# Refining a helical minibinder against a Microgenomates response regulator

The starting design is a helical minibinder of 73 residues, and modelling finds no reliable way to seat it on its target, a two-component system response regulator from the Microgenomates group. All structures and binding effects here are computed predictions, not measurements.

Target sequence: MSNKSILLVEDDEFLQQLYFELLSNEKFHVTASGDGTEALKLIESKNWDLILLDIMLPGLDGFQIVEKLEKTQKKKLNTIVYLTNLDGNDDDLKKLKKVRKFMIKSDMSPLEFVENVKKLLSK

Starting binder: QSEREEAKEIAEALIRFIDKNWKQLFRAREEARRRLDSEEYEEFLAQLKEAFKGLFEAMREFREAILEEDEEQ

Predicted structure:
Amino acid sequence: MSNKSILLVEDDEFLQQLYFELLSNEKFHVTASGDGTEALKLIESKNWDLILLDIMLPGLDGFQIVEKLEKTQKKKLNTIVYLTNLDGNDDDLKKLKKVRKFMIKSDMSPLEFVENVKKLLSK
Amino acid sequence: QSEREEAKEIAEALIRFIDKNWKQLFRAREEARRRLDSEEYEEFLAQLKEAFKGLFEAMREFREAILEEDEEQ
């Protein structure tokens, strides 16, 4: 797993740093961003093994990013996993199904998050 | 045990502590995000990051030690 590249898109600085450190300690090659516009540029710049994409972001939100990719780089949707919260996102189930998977941040402890990512990359 | 093994054990113990208390920590952070204005929330985050500074430093030092060992291999 040490050669896998992960793009982590999370605007909460504490959660971003926690997830970044946990994944880096598993020897994944992690890049972090807290801005949706920057994230879209990073997604387009190279092929990532996994993209962890928060929905609520400054700039472009996660749904808008996926909408743009649907039109220009649809295969990248297969590497995207949404991160979401339970507490008030009125998300359309259809939008959540446009990517590989979604994960609920409030339901995962930090170690469960790491194990879920390891499973996604091991196939 | 080597210094690397000790750092790993410390980081794992701290991670298990956070993991055990995660739902409470997560809810406290979400409540602060919801109730505080932007300046107050930024101050809360700074205090939270300072409280966890030692954990993040230990995790980074452990990772850097592993990377150095791998490069020498």

Substitutions are always in the binder, and target residues are labelled as such.

## The two binder helices

Step 1 makes L45->A and A46->R in the second helix, where neither residue has assignable contacts. The variant ranks level with the start and still has no dependable placement, so both are dropped.

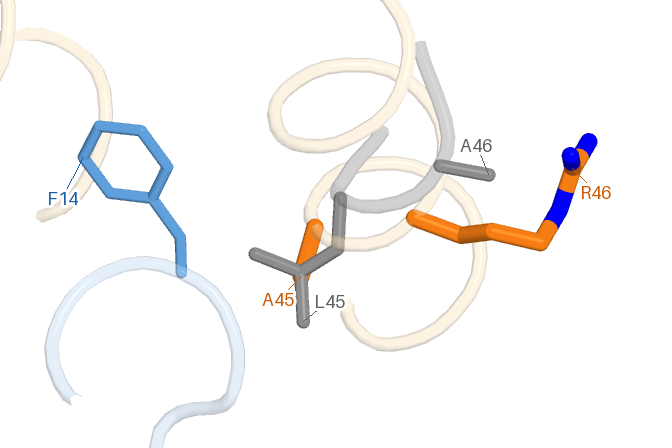
L45->A and A46->R near target F14, with old side chains gray, new ones orange and target residues blue. In every panel, a dashed line is a polar contact in that particular model; only those that persist from model to model count as bonds in the text.

Step 2 makes I15->L, I18->L and R35->K in the first helix, again with no known contacts. Predicted binding is improved, and this becomes the current lead. A defined pose appears: binder L15 rests on target L22, binder L18 meets target L18 and P110, and K35 has no lasting partner. Leucine's shape may fit this nonpolar patch better than β-branched isoleucine, though no substitution is tested alone.

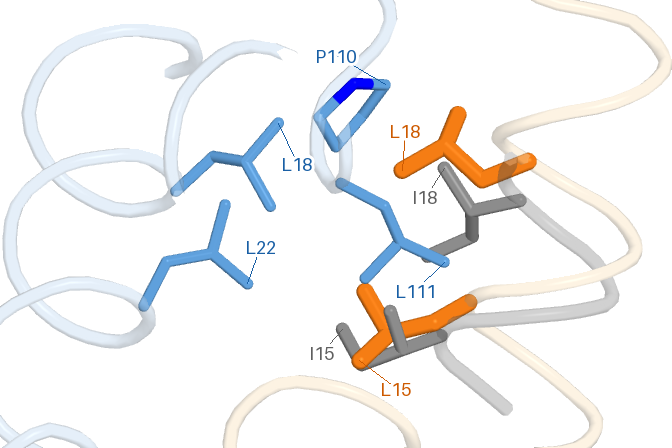
I15->L and I18->L with target L18, L22, P110 and L111.

Step 3 tries K20->R, E30->R and A46->R. Of the old residues, only E30 has a notable neighbor, the like-charged target D87. Predicted binding is essentially unchanged, and the lead stays. None of the arginines finds a steady partner, and removing the possible repulsion brings no evident gain.

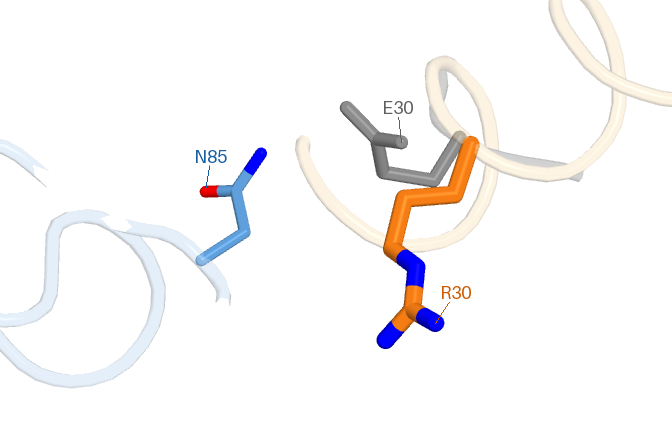
E30->R beside target N85.

## The second helix and target E21 to N25

Step 4 combines L15->M, E30->D and M59->I. Binder L15 lies on target L22 and E30 near target D87, while M59 covers target E21 and L22 and hydrogen-bonds through backbone to target N25. The variant ranks about the same and is not kept. The pose shifts: M15 also reaches target L111, but I59 only grazes target N25, so gains and losses may cancel.

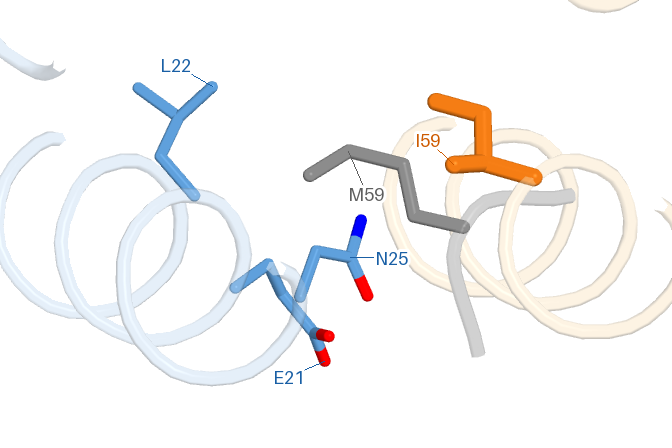
M59->I with target E21, L22 and N25.

Step 5 makes K23->A, L55->F and R63->V. K23 brushes target S106 and D107, L55 brushes target L18, and R63 forms a salt bridge to target E21 while contacting target S24 and hydrogen-bonding to target N25. The modelled interaction gets weaker, with no reliable pose left. Valine cannot supply arginine's charge or hydrogen bonds, which is one plausible cause.

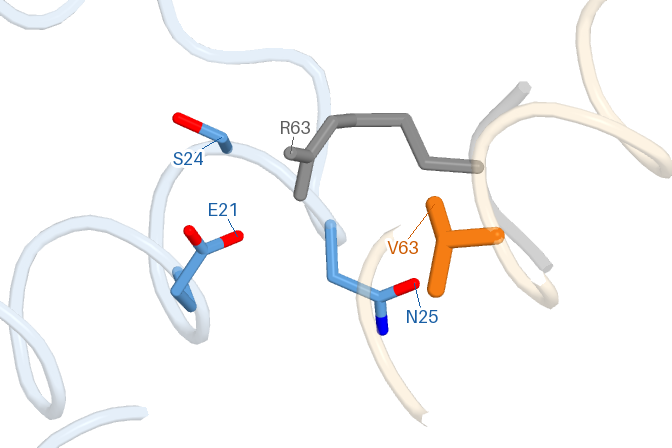
R63->V with target E21, S24 and N25.

Step 6 tries F52->K, L55->G and M59->G, replacing residues that touch target F14, L18 and the E21 to N25 stretch, respectively. This ranks lower, and the placement again becomes uncertain. Glycines remove packing and tend to destabilize helices, and lysine is a poor substitute against an aromatic ring.

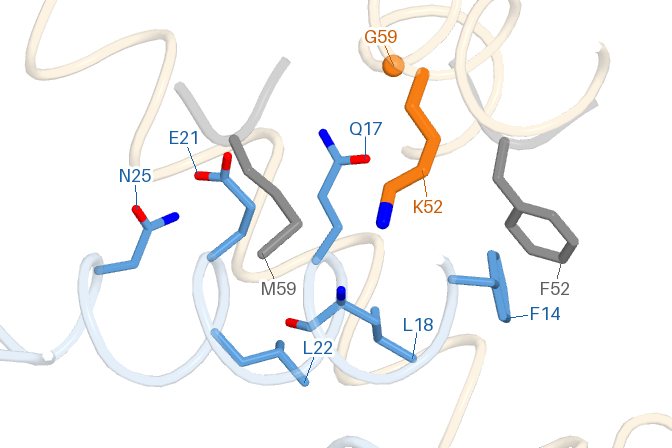
M59->G and F52->K laid onto the earlier pose, with target F14, Q17, L18, E21, L22 and N25.

## The edges of the interface

Step 7 makes F26->Y, L45->A and D70->E. F26 lies against target K105 and S106, L45 has no steady contact, and D70 pairs with target K27. The set is predicted to improve binding, and all three carry forward. Y26 keeps the old contacts, reaches target L15 and hydrogen-bonds to target N85, a plausible source of the gain. A45 skims target F14, and E70 retains the salt bridge.

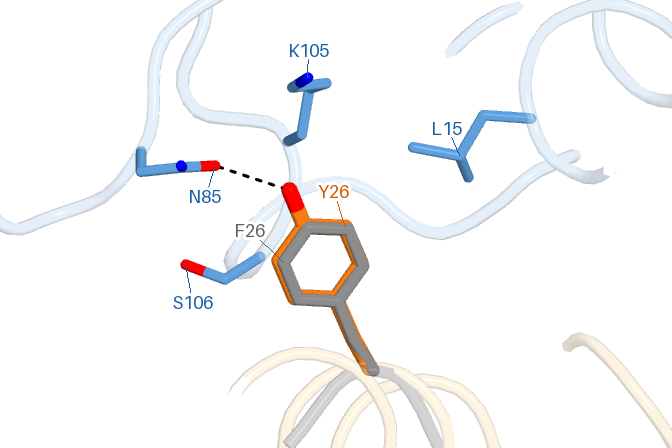
F26->Y with target L15, N85, K105 and S106.

Step 8 tries L18->W, Y41->F and R60->L. Binder L18 sits on target L18 and P110, Y41 hydrogen-bonds to target D12, and R60 pairs with target E21. Predicted binding is reduced, and no trustworthy pose remains. Tryptophan may be too bulky here, and the other substitutions remove the groups that engage the target's acids.

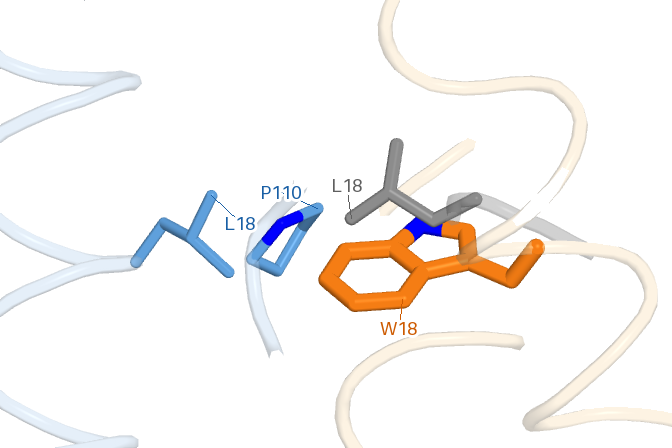
L18->W with target L18 and P110.

Step 9 makes M59->Y, R63->Q and I66->Y. M59 and R63 hold the target's E21 to N25 stretch, and I66 grazes target K27. The variant is inferior by the score. None of the new residues keeps a steady contact, and binder F56 loses target F14 and Q17, suggesting that this part of the helix disengages.

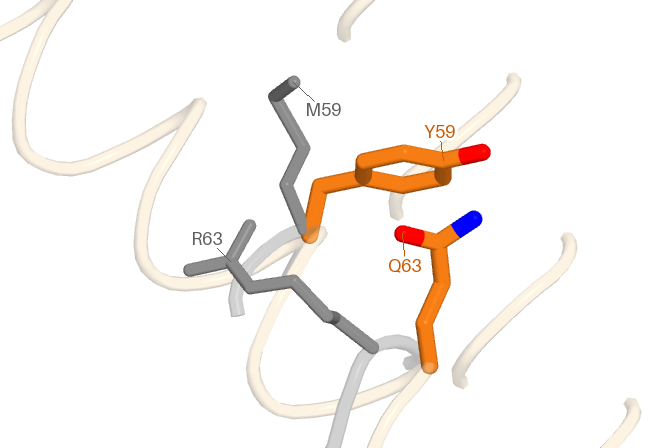
R63->Q and M59->Y with the old binder laid onto the new pose, where no target residue is close enough to draw.

Step 10 combines R29->M, A46->R and I66->E. R29 touches target L15 and pairs with target D12, while A46 and I66 lightly touch target E13 and K27, respectively. The modelled interaction gets much stronger, and all three enter the current lead. M29 gives up the salt bridge and lies on target F14 and L15, E66 pairs with target K27, and R46 only grazes target E13. Better nonpolar coverage and the new charge pair could both contribute.

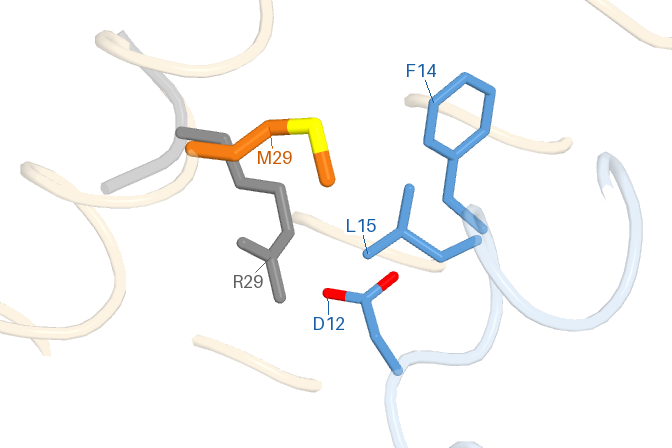
R29->M with target D12, F14 and L15.

Step 11 makes D19->E and Y26->W. D19 hydrogen-bonds to target S109 and the backbone of target L111. Y26 contacts target L15, K105 and S106 and hydrogen-bonds to target N85. The pair ranks higher and is carried forward. E19 keeps the same bonds, while W26 covers the same residues without the hydrogen bond. That bond thus looks dispensable, perhaps because the larger ring buries more surface.

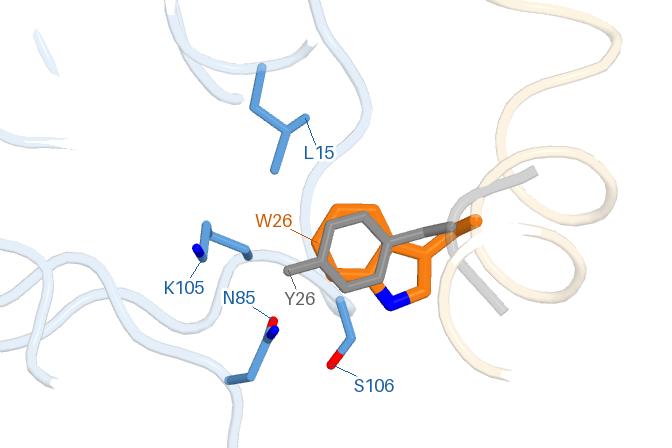
Y26->W with target L15, N85, K105 and S106.

## The face around target F14

Step 12 tries L25->V, K49->I and F52->Y. L25 and F52 both press on target F14, and K49 lies along target E13 and Q17. Predicted binding is sharply reduced. The pose shifts: V25 loses contact, I49 meets target F14, Q17 and L18, and Y52 moves to target L18 and P110, which binder L18 leaves. The packing around target F14 seems sensitive to shape.

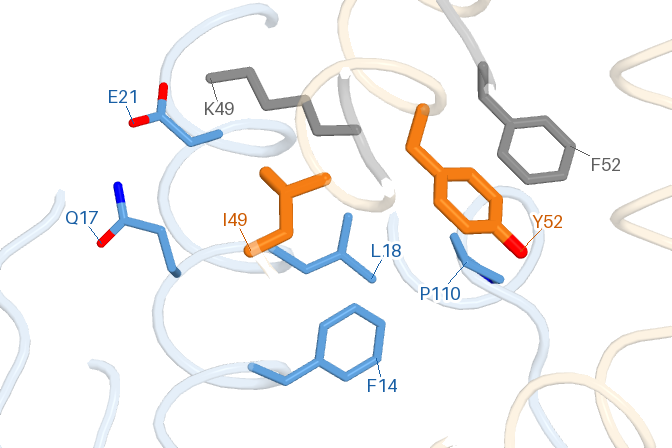
K49->I and F52->Y with the old binder laid onto the new pose, near target F14, Q17, L18, E21 and P110.

Step 13 makes R33->N, F52->M and M59->Y. R33 pairs with target D12, F52 touches target F14, and M59 lies on target E21, L22 and N25. The variant ranks far lower and has no reliable pose. With three separate contact sites altered, the cause cannot be narrowed to one.

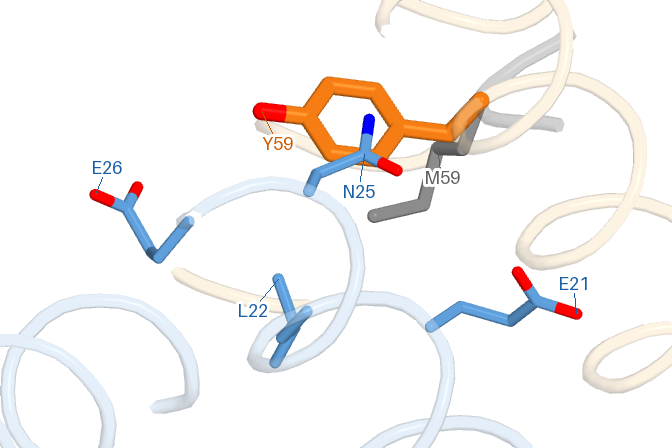
M59->Y laid onto the earlier pose, with target E21, L22, N25 and E26.

Step 14 tries R46->K, F56->M and M59->H. In the current lead, R46 forms a salt bridge to target E13, F56 spans target F14, Q17, L18 and E21, and M59 sits as before. These are predicted to impair binding severely. K46 merely brushes target E13, M56 keeps only target E21, and H59 detaches. Binder R63 and E66 also lose their salt bridges, suggesting that the charge pairs depend on nearby packing.

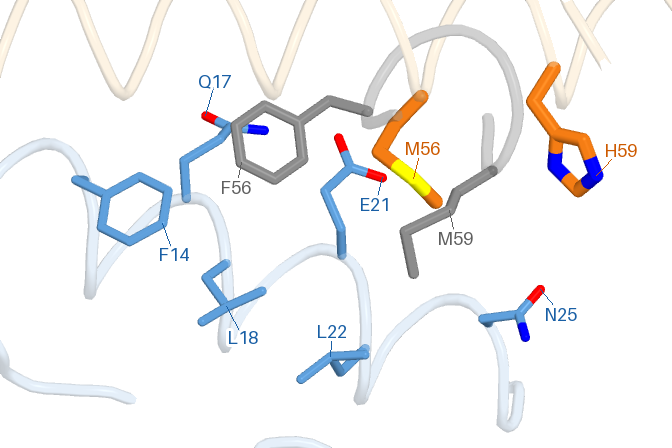
F56->M and M59->H with target F14, Q17, L18, E21, L22 and N25.

## The first helix and target L15, N85 and K105 to L111

Step 15 makes W26->Q, L48->F and E70->Q. W26 covers target L15, N85, K105 and S106, L48 touches target F14, and E70 pairs with target K27. The modelled interaction gets much weaker. F48 still meets target F14, but Q26 retains only target S106 and Q70 has no partner. Lost ring surface and lost charge are both likely costs.

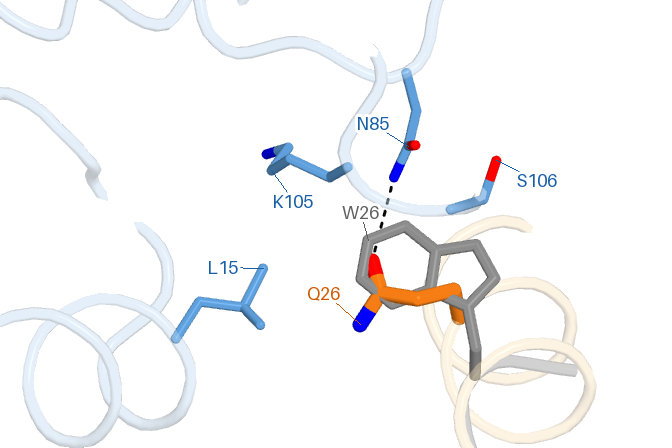
W26->Q with target L15, N85, K105 and S106.

Step 16 tries W22->Y, W26->L and A45->F. W22 nestles among target F14, L15, L18, S109 and P110 and hydrogen-bonds to the backbone of target M108. W26 sits as before, and A45 skims target D12 to F14. The result is far inferior by the score. Y22 hydrogen-bonds to target Y19 but leaves target F14, L15 and L18, while L26 keeps only target L15 and S106. F45 meets target E13 and F14, and binder Y41 loses target D12. The smaller residues probably underfill the tryptophan sites.

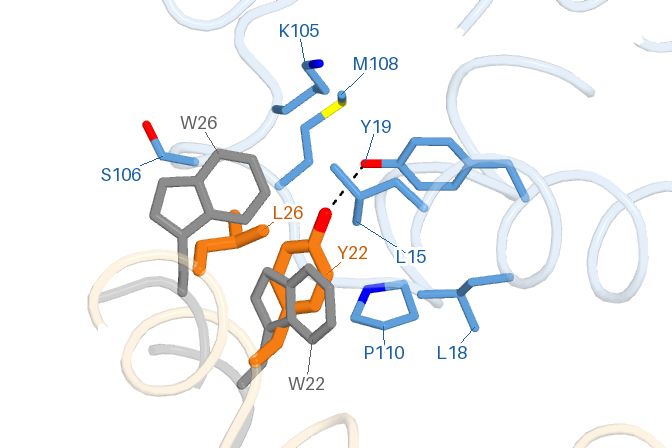
W22->Y and W26->L with target L15, L18, Y19, K105, S106, M108 and P110.

Step 17 reverts two positions with E19->D and M29->R. E19 bonds to target S109 and L111, and M29 lies on target F14 and L15. Predicted binding is greatly reduced. D19 preserves its bonds, which points toward R29: it regains the salt bridge to target D12, but gives up the nonpolar contacts and approaches the like-charged target K105.

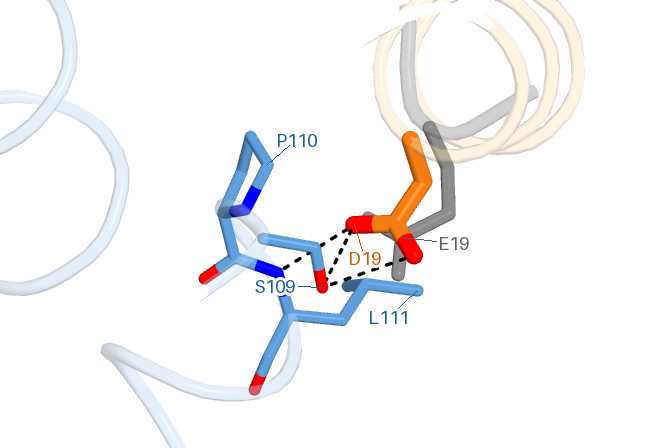
E19->D with target S109, P110 and L111.

Step 18 makes W26->E and R33->K, replacing the ring over target L15, N85, K105 and S106 and the arginine paired with target D12. This ranks lower. E26 hydrogen-bonds to target N85 and still touches target K105 and S106, but leaves target L15, while K33 switches to target D11. The polar contacts apparently do not repay the lost packing.

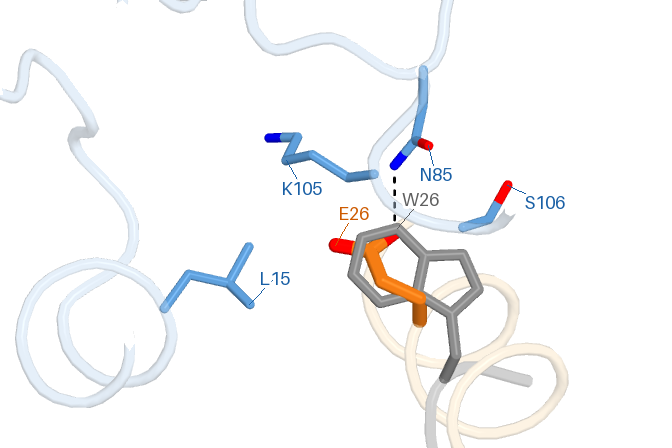
W26->E with target L15, N85, K105 and S106.

Step 19 pairs M29->R with F52->Y. Both old residues touch target F14, and M29 also meets target L15. The modelled interaction gets far weaker. R29 pairs with target D12 and keeps target F14 but loses target L15, while Y52 leaves target F14 for target P110. As in step 12, the added hydroxyl may be hard to accommodate in a nonpolar site.

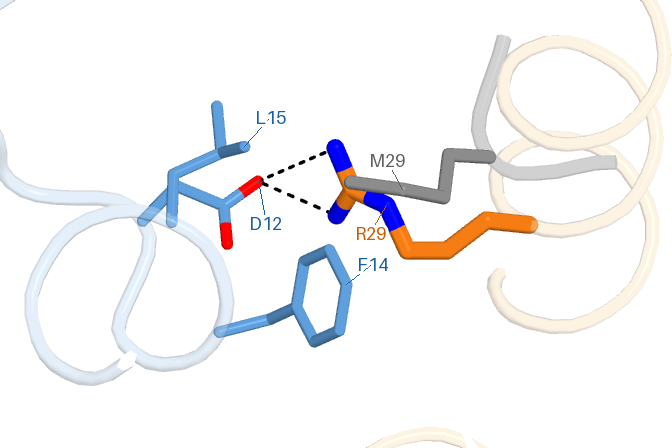
M29->R with target D12, F14 and L15.

## The whole interface

The best design comes from step 11 and includes the substitutions of steps 2, 7 and 10. It ranks far higher than the start and has a confidently predicted interface.

Final binder: QSEREEAKEIAEALLRFLEKNWKQLWRAMEEARRKLDSEEYEEFARQLKEAFKGLFEAMREFREAELEEEEEQ

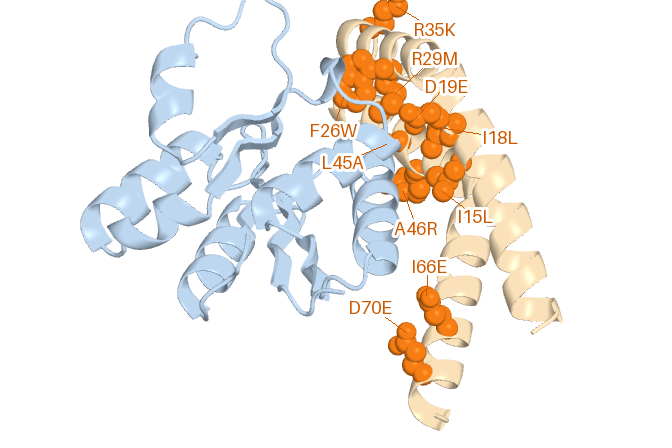
The final complex, with the target pale blue, the binder pale orange and side chains that differ from the start as orange spheres.

The predictions favor broad nonpolar coverage of target F14, L15, L18, L22 and P110. On the binder, that means leucines at 15, 18, 25 and 48, tryptophans at 22 and 26, phenylalanines at 52 and 56, and methionines at 29 and 59. Methionine at 15 and isoleucine at 59 appear tolerated together, in a shifted pose.

Around that core, they favor complementary polar groups: binder R33 and Y41 for target D12, R46 for target E13, R60 and R63 for target E21, and E66 and E70 for target K27. An acid at binder position 19 accepts hydrogen bonds from target S109 and L111.

Since substitutions always came in groups, the warnings are inferences. The predictions argue against shrinking the tryptophans, placing tryptophan at 18 or tyrosine at 52, using glycine or a ring at 59, and removing the charge at 63. Above all, they disfavor giving up packing on target F14 and L15 in exchange for a salt bridge or hydrogen bond.